# Mutations in an antibody Fv modelled against a Mut7-C RNAse domain protein

The target was a Mut7-C RNAse domain-containing protein from an unclassified Hydrogenophaga, possibly just one domain of it. Its binding site spanned several strands and adjoining loops, with aromatic, polar and charged side chains.

Target sequence: MNATPESTAPTEPSPLCEPCQGIQRNWRGAPGHPELQQGKHRKELRGEVQVTITGYFCDRCGAHWHYTNDKTNQRAGWSLAPK

Starting heavy-chain and light-chain variable domains: VH: QVQLQQPGAELVKPGASVKLSCKASGYSDVSPNINWVKQRPGQGLEWIGNIDLHFGTTHYNEKFKNKATLTVDTSSSTAYMQLSSLTSDDSAVYYCANITIFDAYWGQGTLVTVSA VL: DIVMTQAAPSVPVTPGESVSISCRSSKSLLAGSGRYRLYWFLQRPGQSPQLLIYRASNRFSGVPDRFSGSGSGTAFTLRISRVEAEDVGVYYCLQNSKGILTFGAGTKLELK

Predicted structure:
Amino acid sequence: MNATPESTAPTEPSPLCEPCQGIQRNWRGAPGHPELQQGKHRKELRGEVQVTITGYFCDRCGAHWHYTNDKTNQRAGWSLAPK
Amino acid sequence: QVQLQQPGAELVKPGASVKLSCKASGYSDVSPNINWVKQRPGQGLEWIGNIDLHFGTTHYNEKFKNKATLTVDTSSSTAYMQLSSLTSDDSAVYYCANITIFDAYWGQGTLVTVSA
Amino acid sequence: DIVMTQAAPSVPVTPGESVSISCRSSKSLLAGSGRYRLYWFLQRPGQSPQLLIYRASNRFSGVPDRFSGSGSGTAFTLRISRVEAEDVGVYYCLQNSKGILTFGAGTKLELK
Repeated sequence: MNATPESTAPTEPSPLCEPCQGIQRNWRGAPGHPELQQGKHRKELRGEVQVTITGYFCDRCGAHWHYTNDKTNQRAGWSLAPK
Repeated sequence: QVQLQQPGAELVKPGASVKLSCKASGYSDVSPNINWVKQRPGQGLEWIGNIDLHFGTTHYNEKFKNKATLTVDTSSSTAYMQLSSLTSDDSAVYYCANITIFDAYWGQGTLVTVSA
Repeated sequence: DIVMTQAAPSVPVTPGESVSISCRSSKSLLAGSGRYRLYWFLQRPGQSPQLLIYRASNRFSGVPDRFSGSGSGTAFTLRISRVEAEDVGVYYCLQNSKGILTFGAGTKLELK
């Protein structure tokens, strides 16, 4: 029997704090939460559009977020940073 | 290269309202969180509240939630603070400031004088 | 609510001396990231505040190495070695938690 990955996975012990769980990912209009501390930003060229990617760190759980401000892509916005 | 620009002074009458501006430059598409801070003559710094320039999300010091209203105009990268029902106790310098993990930038402050 | 206390309202100093300025919080400032959400600012007469120390112990760019921050939990210290005349002003600690900022009352550094 092969259940879905979520139902068969070992306990994943790195849960996001409740405010981080509430962040709507990949939605440009979604805000963060009060315990995110803004870090450094960088610019990337995606096709002909320059986007800004800003790092944030959660003071509650330590999660590392990116916010991608891409005015041409409503599915940008919040994502967890690699690693 | 980040700058927060504030007008130097405002003279207003008791009972009126005033709307203070804080224009952010050098932030481009970054969403700074703009803090407002009050300082009466010879007194310390007192945090009023903040607003996210991109999202408009606000947090207020309870002491000021019936005195100050924070807004933004994202197209002009300008944060605003309206102070209502002014009294002599509102005479102070009002700073805007952006404070991140690694740095902090302050405007030069706006001196508000409430005089009959 | 977090209360920030700077017990000394002023500290007189002779140029060349070293001084310490204390700041205490009513709750631990240790974030889940393992970092402290504590800053130190200097406000010289007639000027806006300027950042000296972020995250309790990190000197901001351009700040002389005679300034150092230390502390943990609820007790924090700003040390100024070999005080110079330009160091005169009011020193504020600041905490940043849950979108709420709280300043200490300030400690004025005065030349004797």

Residues are numbered sequentially along each chain, not by an antibody scheme. All structures and all effects, whether gains, losses or ties, were computed rather than measured. Each variant was built on and compared with the template, the best design up to that point, and its mutations were carried forward only where stated.

## Heavy-chain Asn33 to Arg

Heavy-chain Asn33, in CDR-H1, had no steady contact with the target. With Arg there, the modelled interaction got stronger, and this variant became the template. Arg made no steady contact either, although heavy-chain Ile101 now packed against target Gly39. The contacts did not clearly explain the gain.

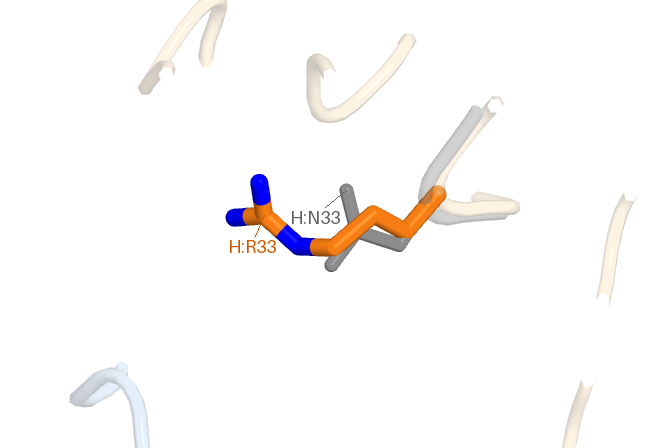
Heavy-chain Asn33 to Arg, with the old side chain gray and the new one orange; target residues, blue in these close-ups, were too distant to draw here. In every panel, a dashed line is a polar contact in that particular model; only those that persist from model to model count as bonds in the text.

## Heavy-chain Phe55 to Leu

The ring of heavy-chain Phe55, in CDR-H2, rested against target Gly29, Ala30, Pro31 and Tyr67. Replacing it with Leu weakened the modelled interaction. Leu only grazed the target's Gly29 to Gly32 loop and Trp78, and lost Tyr67. A smaller, branched side chain probably could not cover this patch as a flat ring did.

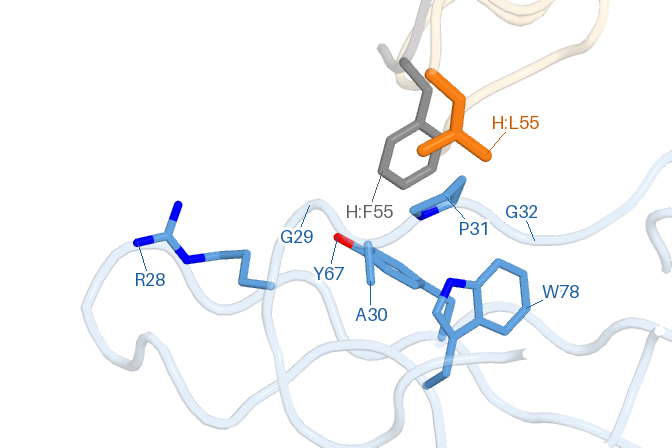
Heavy-chain Phe55 to Leu beside target Gly29, Ala30, Pro31, Tyr67 and Trp78.

## Heavy-chain Thr100 to Arg and Ile101 to Gly

In CDR-H3, heavy-chain Thr100 packed against target Gln38. Its neighbour Ile101 lay against target Gln37, Gln38, Gly39 and Phe57 and shared a backbone hydrogen bond with Gln38. The double mutation left the modelled interaction about the same.

Arg100 hydrogen-bonded to Gln38 and packed against it, while Gly101 scarcely reached the target. Light-chain Ser33 gained contacts with target Phe57 and Asp59, but CDR-L3 lost two hydrogen bonds. Gains and losses may have cancelled.

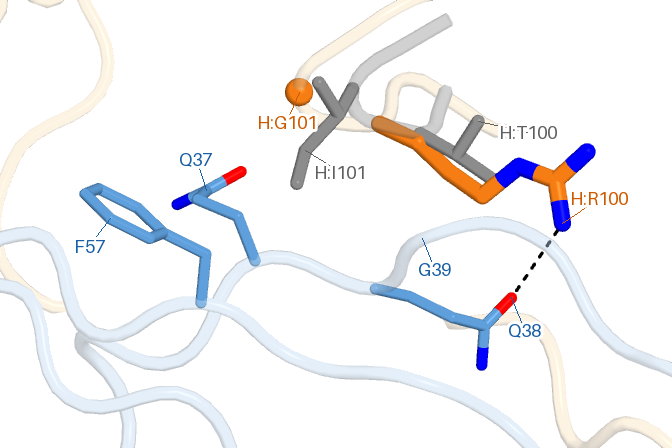
Heavy-chain Thr100 to Arg and Ile101 to Gly, with target Gln37, Gln38, Gly39 and Phe57.

## Heavy-chain Ser28 to Val and Ser31 to Glu

Within CDR-H1, heavy-chain Ser28 sat at the fringe of target Lys43, and Ser31 made a backbone hydrogen bond to target Gln38. The modelled interaction got weaker with these two mutations. Val28 formed a backbone hydrogen bond to Lys43, but Glu31 only brushed Gln38 and Tyr56. Losing the Gln38 bond may have mattered, though neither mutation was tested alone.

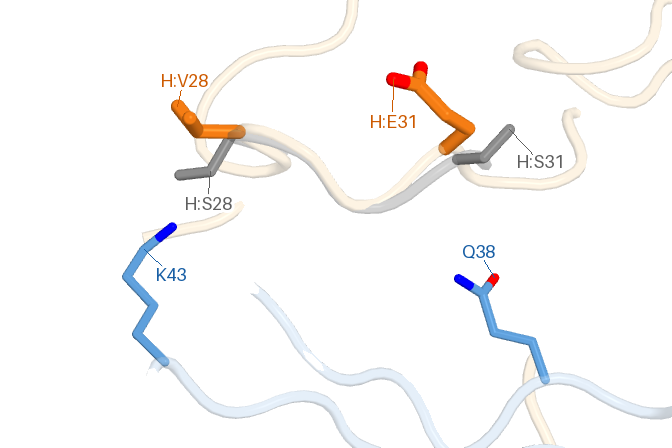
Heavy-chain Ser28 to Val and Ser31 to Glu near target Gln38 and Lys43.

## Heavy-chain Ile101 to Pro

Heavy-chain Ile101 met the target's Gln37 to Gly39 strand through both side chain and backbone, and also touched Phe57. Pro made the modelled interaction far weaker, and no reliable pose emerged. Proline lacks a backbone NH and restricts the chain's shape. Since the Gly variant had also lost the backbone bond without a net cost, distortion of CDR-H3 seemed the likelier cause.

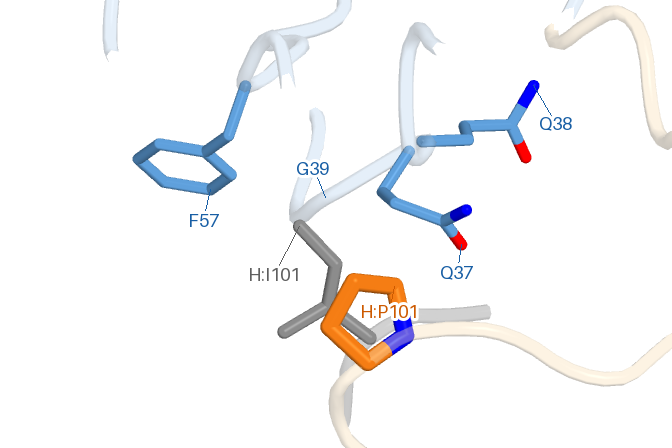
Heavy-chain Ile101 to Pro, with target Gln37, Gln38, Gly39 and Phe57.

## Heavy-chain Phe55 to Asp

This variant put Asp in place of heavy-chain Phe55, which covered target Gly29, Ala30, Pro31 and Tyr67. A far weaker modelled interaction resulted. Asp kept only a glancing contact with Pro31, and light-chain Gly99 lost its backbone bond to target Pro34. A short, charged group was probably ill suited to this largely nonpolar patch.

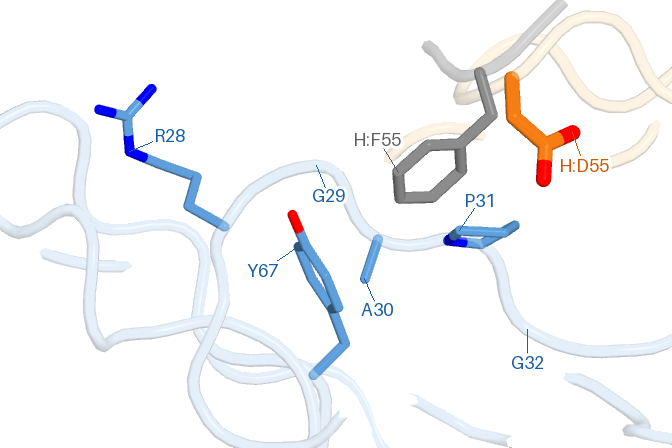
Heavy-chain Phe55 to Asp against the target's Arg28 to Gly32 loop and Tyr67.

## Heavy-chain Phe55 to Met

Met was next to replace heavy-chain Phe55 at the target's Gly29 to Pro31 loop and Tyr67. The modelled interaction got weaker, though less so than with Asp. Met made only marginal contact with Pro31 and Gly32. As with Leu, hydrophobicity alone seemed insufficient without the ring's broad face.

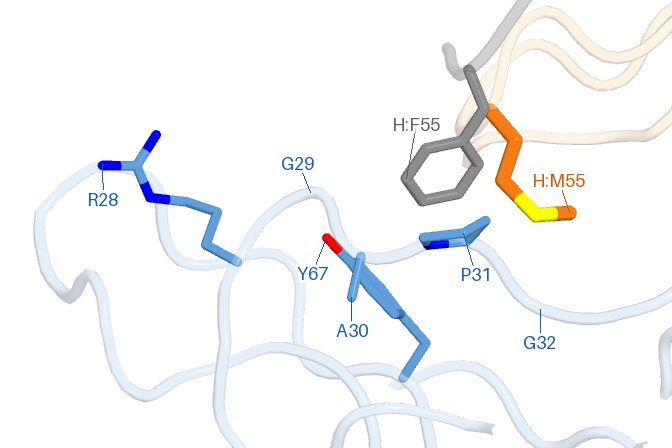
Heavy-chain Phe55 to Met beside target Pro31, Gly32 and Tyr67.

## Light-chain Tyr39 to Arg

Light-chain Tyr39, in CDR-L1, was only just in contact with target Gln37. Changing it to Arg made little difference to the modelled interaction. Arg was equally peripheral, so there was probably little to gain or lose.

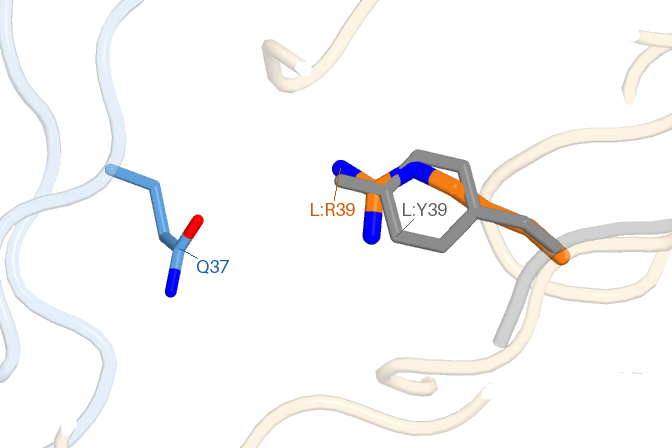
Light-chain Tyr39 to Arg near target Gln37.

## Heavy-chain Asp29 to Gly and light-chain Ser33 to Ile

Heavy-chain Asp29 formed a salt bridge with target Lys71 and met Asn69 through packing and a backbone hydrogen bond. Light-chain Ser33 skimmed target Cys58, Asp59 and Gly62. Together the mutations weakened the modelled interaction.

Neither new residue made firm contact. Heavy-chain Val30 traded target His41 for Tyr67, and heavy-chain Ser31 lost its bond to Gln38. Removing Asp29 may have unmoored CDR-H1, but Ile33 could also have contributed.

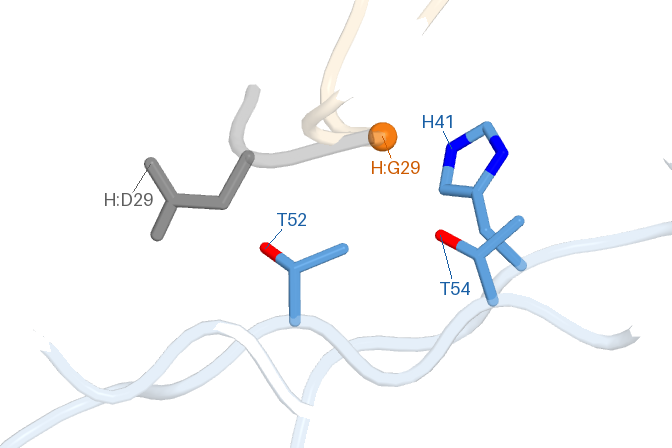
Heavy-chain Asp29 to Gly near target His41, Thr52 and Thr54, with the old binder laid onto the new pose.

## Heavy-chain Phe102 to Glu

Heavy-chain Phe102, in CDR-H3, lay against target Gly39 and Lys40. The modelled interaction got stronger with Glu, and this variant took over as the template. Glu still packed against Lys40 and added a salt bridge to it, while light-chain Ser33 gained packing and a backbone bond with target Asp59. Pairing with the lysine's charge probably offered more than the ring had.

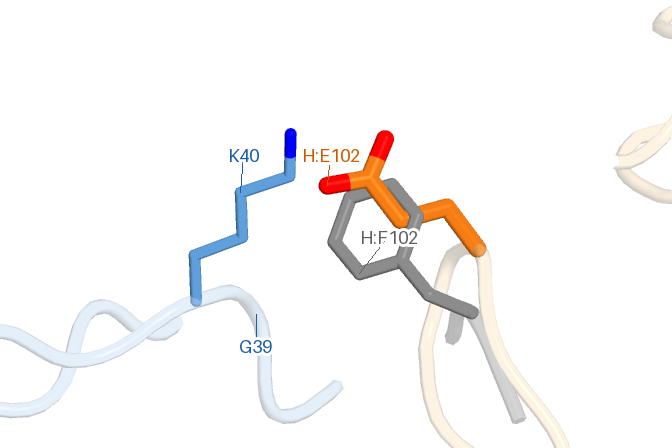
Heavy-chain Phe102 to Glu beside target Gly39 and Lys40.

## Light-chain Gly34 to Phe

Light-chain Gly34 sat in CDR-L1 without any lasting target contact. Introducing Phe left the modelled interaction far weaker. The ring did pack against target Phe57, and light-chain Arg37 gained a salt bridge with Asp59, but light-chain Ser33 lost its hold on Asp59. Glycine allows backbone angles that other residues disfavor, so the loop may have needed it to keep its shape.

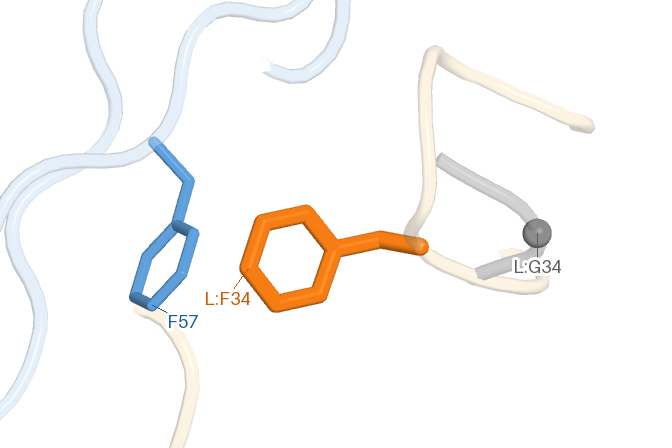
Light-chain Gly34 to Phe near target Phe57, with the old binder laid onto the new pose.

## Heavy-chain Glu102 to Asn and light-chain Lys98 to Ile

Heavy-chain Glu102 held the salt bridge to target Lys40. Light-chain Lys98, in CDR-L3, packed against target Glu35 and lay near the like charge of Arg60. This pair of mutations gave a weaker modelled interaction.

Asn102 had no steady contact. Ile98 kept the Glu35 packing and removed the like-charge pairing, but neighbouring Gly99 lost its backbone bond to target Pro34. The missing salt bridge was a plausible cause, though the two effects could not be separated.

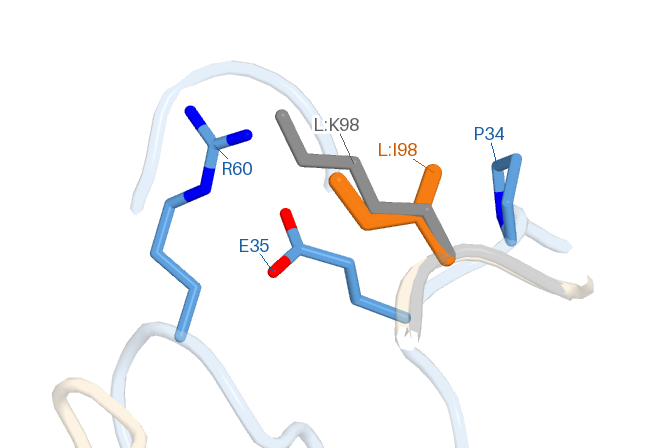
Light-chain Lys98 to Ile, with target Pro34, Glu35 and Arg60.

## Heavy-chain His54 to Asn

In CDR-H2, heavy-chain His54 lightly touched target Arg28 and Tyr67. The modelled interaction held roughly steady with Asn, which just reached Tyr67. Unlike neighbouring Phe55, this residue apparently contributed little.

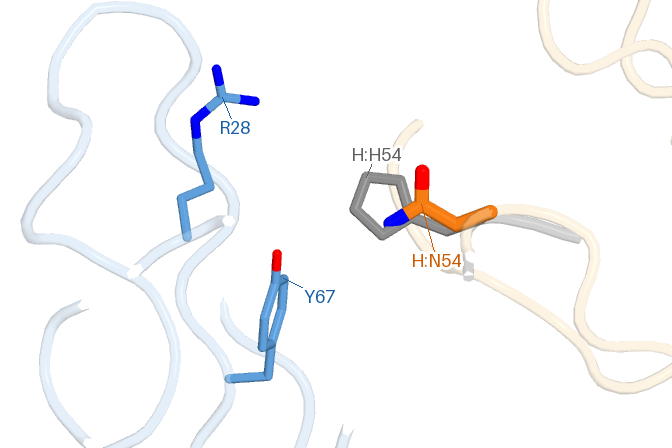
Heavy-chain His54 to Asn near target Arg28 and Tyr67.

## Light-chain Arg35 to Leu

Light-chain Arg35, in CDR-L1, leaned on target Phe57. Leu neither strengthened nor weakened the modelled interaction appreciably. It had no steady contact, and light-chain Ser33 let go of Asp59, suggesting that these contacts were dispensable. Their loss alone therefore seemed unlikely to explain the Gly34 result.

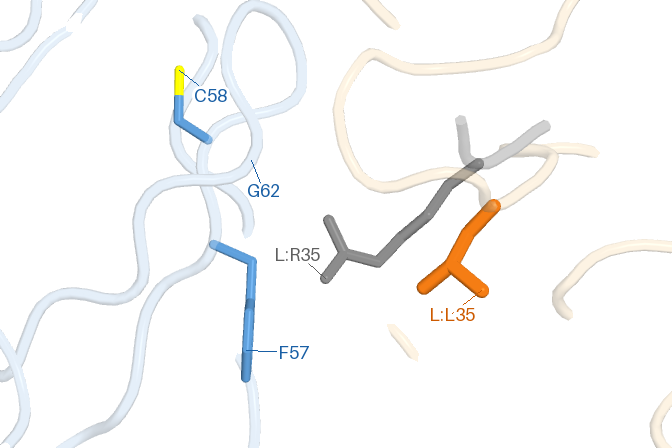
Light-chain Arg35 to Leu, with target Phe57, Cys58 and Gly62.

## Heavy-chain Val30 to Thr and light-chain Asn96 to His

Heavy-chain Val30 packed against target His41, and light-chain Asn96, in CDR-L3, hydrogen-bonded to target Gln37. With both mutated, the modelled interaction got stronger, making this the new template. Thr30 kept the His41 contact, while His96 kept the hydrogen bond and also packed against Gln37. The imidazole's extra surface may have helped, but this variant alone could not assign the credit.

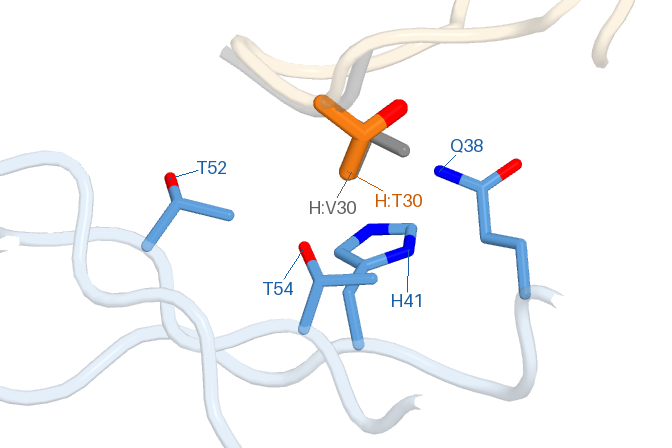
Heavy-chain Val30 to Thr among target Gln38, His41, Thr52 and Thr54.

## Heavy-chain Phe55 to Leu on the updated template

Heavy-chain Phe55 now rested on target Ala30, Pro31 and Tyr67. In this setting, Leu made the modelled interaction far weaker. It packed against Gly29 and Pro31 but not Tyr67, and heavy-chain Ile101 lost its packing with Gln38. Every replacement for Phe55 had lost Tyr67, suggesting that the ring mattered because it bridged the loop and that tyrosine.

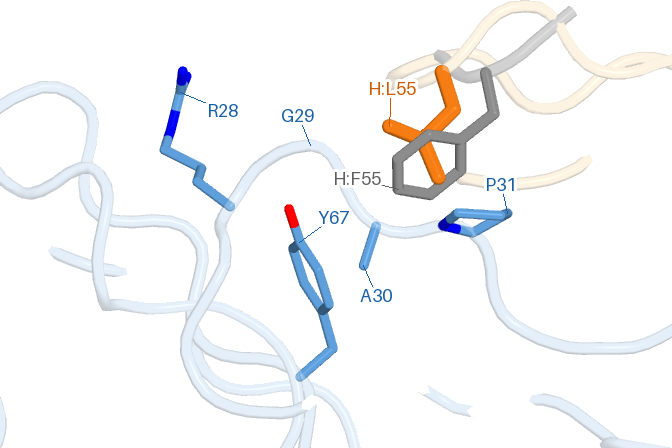
Heavy-chain Phe55 to Leu beside target Gly29, Ala30, Pro31 and Tyr67.

## Heavy-chain Pro32 to Ala

Heavy-chain Pro32, in CDR-H1, grazed target Gln38. Ala produced essentially no change in the modelled interaction. It touched Gln38 just as lightly; heavy-chain Ser31 gained hydrogen bonds to target Tyr56, while heavy-chain Ile101 stopped packing against Gln38. The proline's rigidity did not appear necessary.

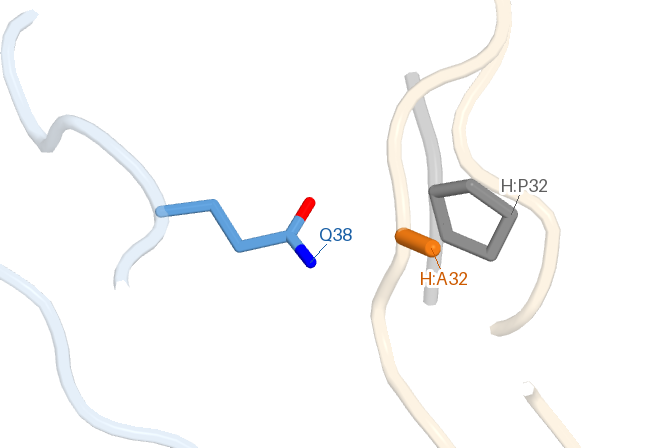
Heavy-chain Pro32 to Ala near target Gln38.

## Heavy-chain Thr30 to Val

Heavy-chain Thr30, lying against target His41, was returned to Val while light-chain His96 stayed. The modelled interaction remained about as strong. The similarly shaped Val packed against His41 too, which pointed to His96 as the main source of the earlier paired gain.

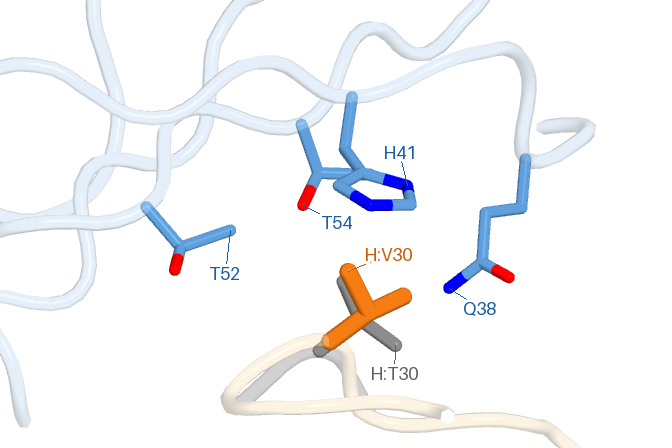
Heavy-chain Thr30 to Val among target Gln38, His41, Thr52 and Thr54.

## The resulting design and the target's preferences

The best design carried heavy-chain Val30 to Thr, Asn33 to Arg and Phe102 to Glu, plus light-chain Asn96 to His. Its modelled interaction was far stronger than the starting design's, and its interface was predicted with confidence.

Final sequences: VH: QVQLQQPGAELVKPGASVKLSCKASGYSDTSPRINWVKQRPGQGLEWIGNIDLHFGTTHYNEKFKNKATLTVDTSSSTAYMQLSSLTSDDSAVYYCANITIEDAYWGQGTLVTVSA VL: DIVMTQAAPSVPVTPGESVSISCRSSKSLLAGSGRYRLYWFLQRPGQSPQLLIYRASNRFSGVPDRFSGSGSGTAFTLRISRVEAEDVGVYYCLQHSKGILTFGAGTKLELK

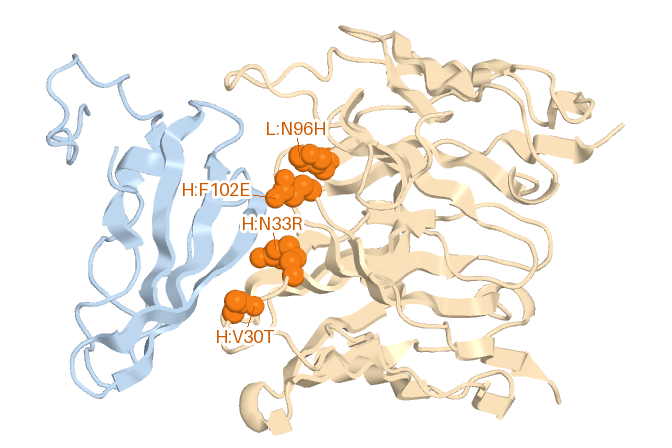
The whole final complex, with the target pale blue, the binder pale orange and side chains that differ from the start as orange spheres.

The predictions favored an aromatic ring at heavy-chain 55, spanning target Ala30, Pro31 and Tyr67, and an acid at heavy-chain 102, facing target Lys40. They favored His at light-chain 96, which both bonded to and packed against target Gln37, and Arg at heavy-chain 33, for reasons that stayed unclear. Either Val or Thr suited target His41 from heavy-chain 30.

The modelled interface also rested on heavy-chain Ile101 along target Gln37 and Gln38, heavy-chain Asp29 at Lys71, heavy-chain Ser31 at Gln38, and CDR-L1 around Asp59. Asp29 and Ser31 looked worth keeping, although each was changed only alongside another mutation.

The predictions disfavored Leu, Met or Asp at heavy-chain 55, Pro at heavy-chain 101, and a bulky Phe in place of light-chain Gly34, even though that ring added a contact.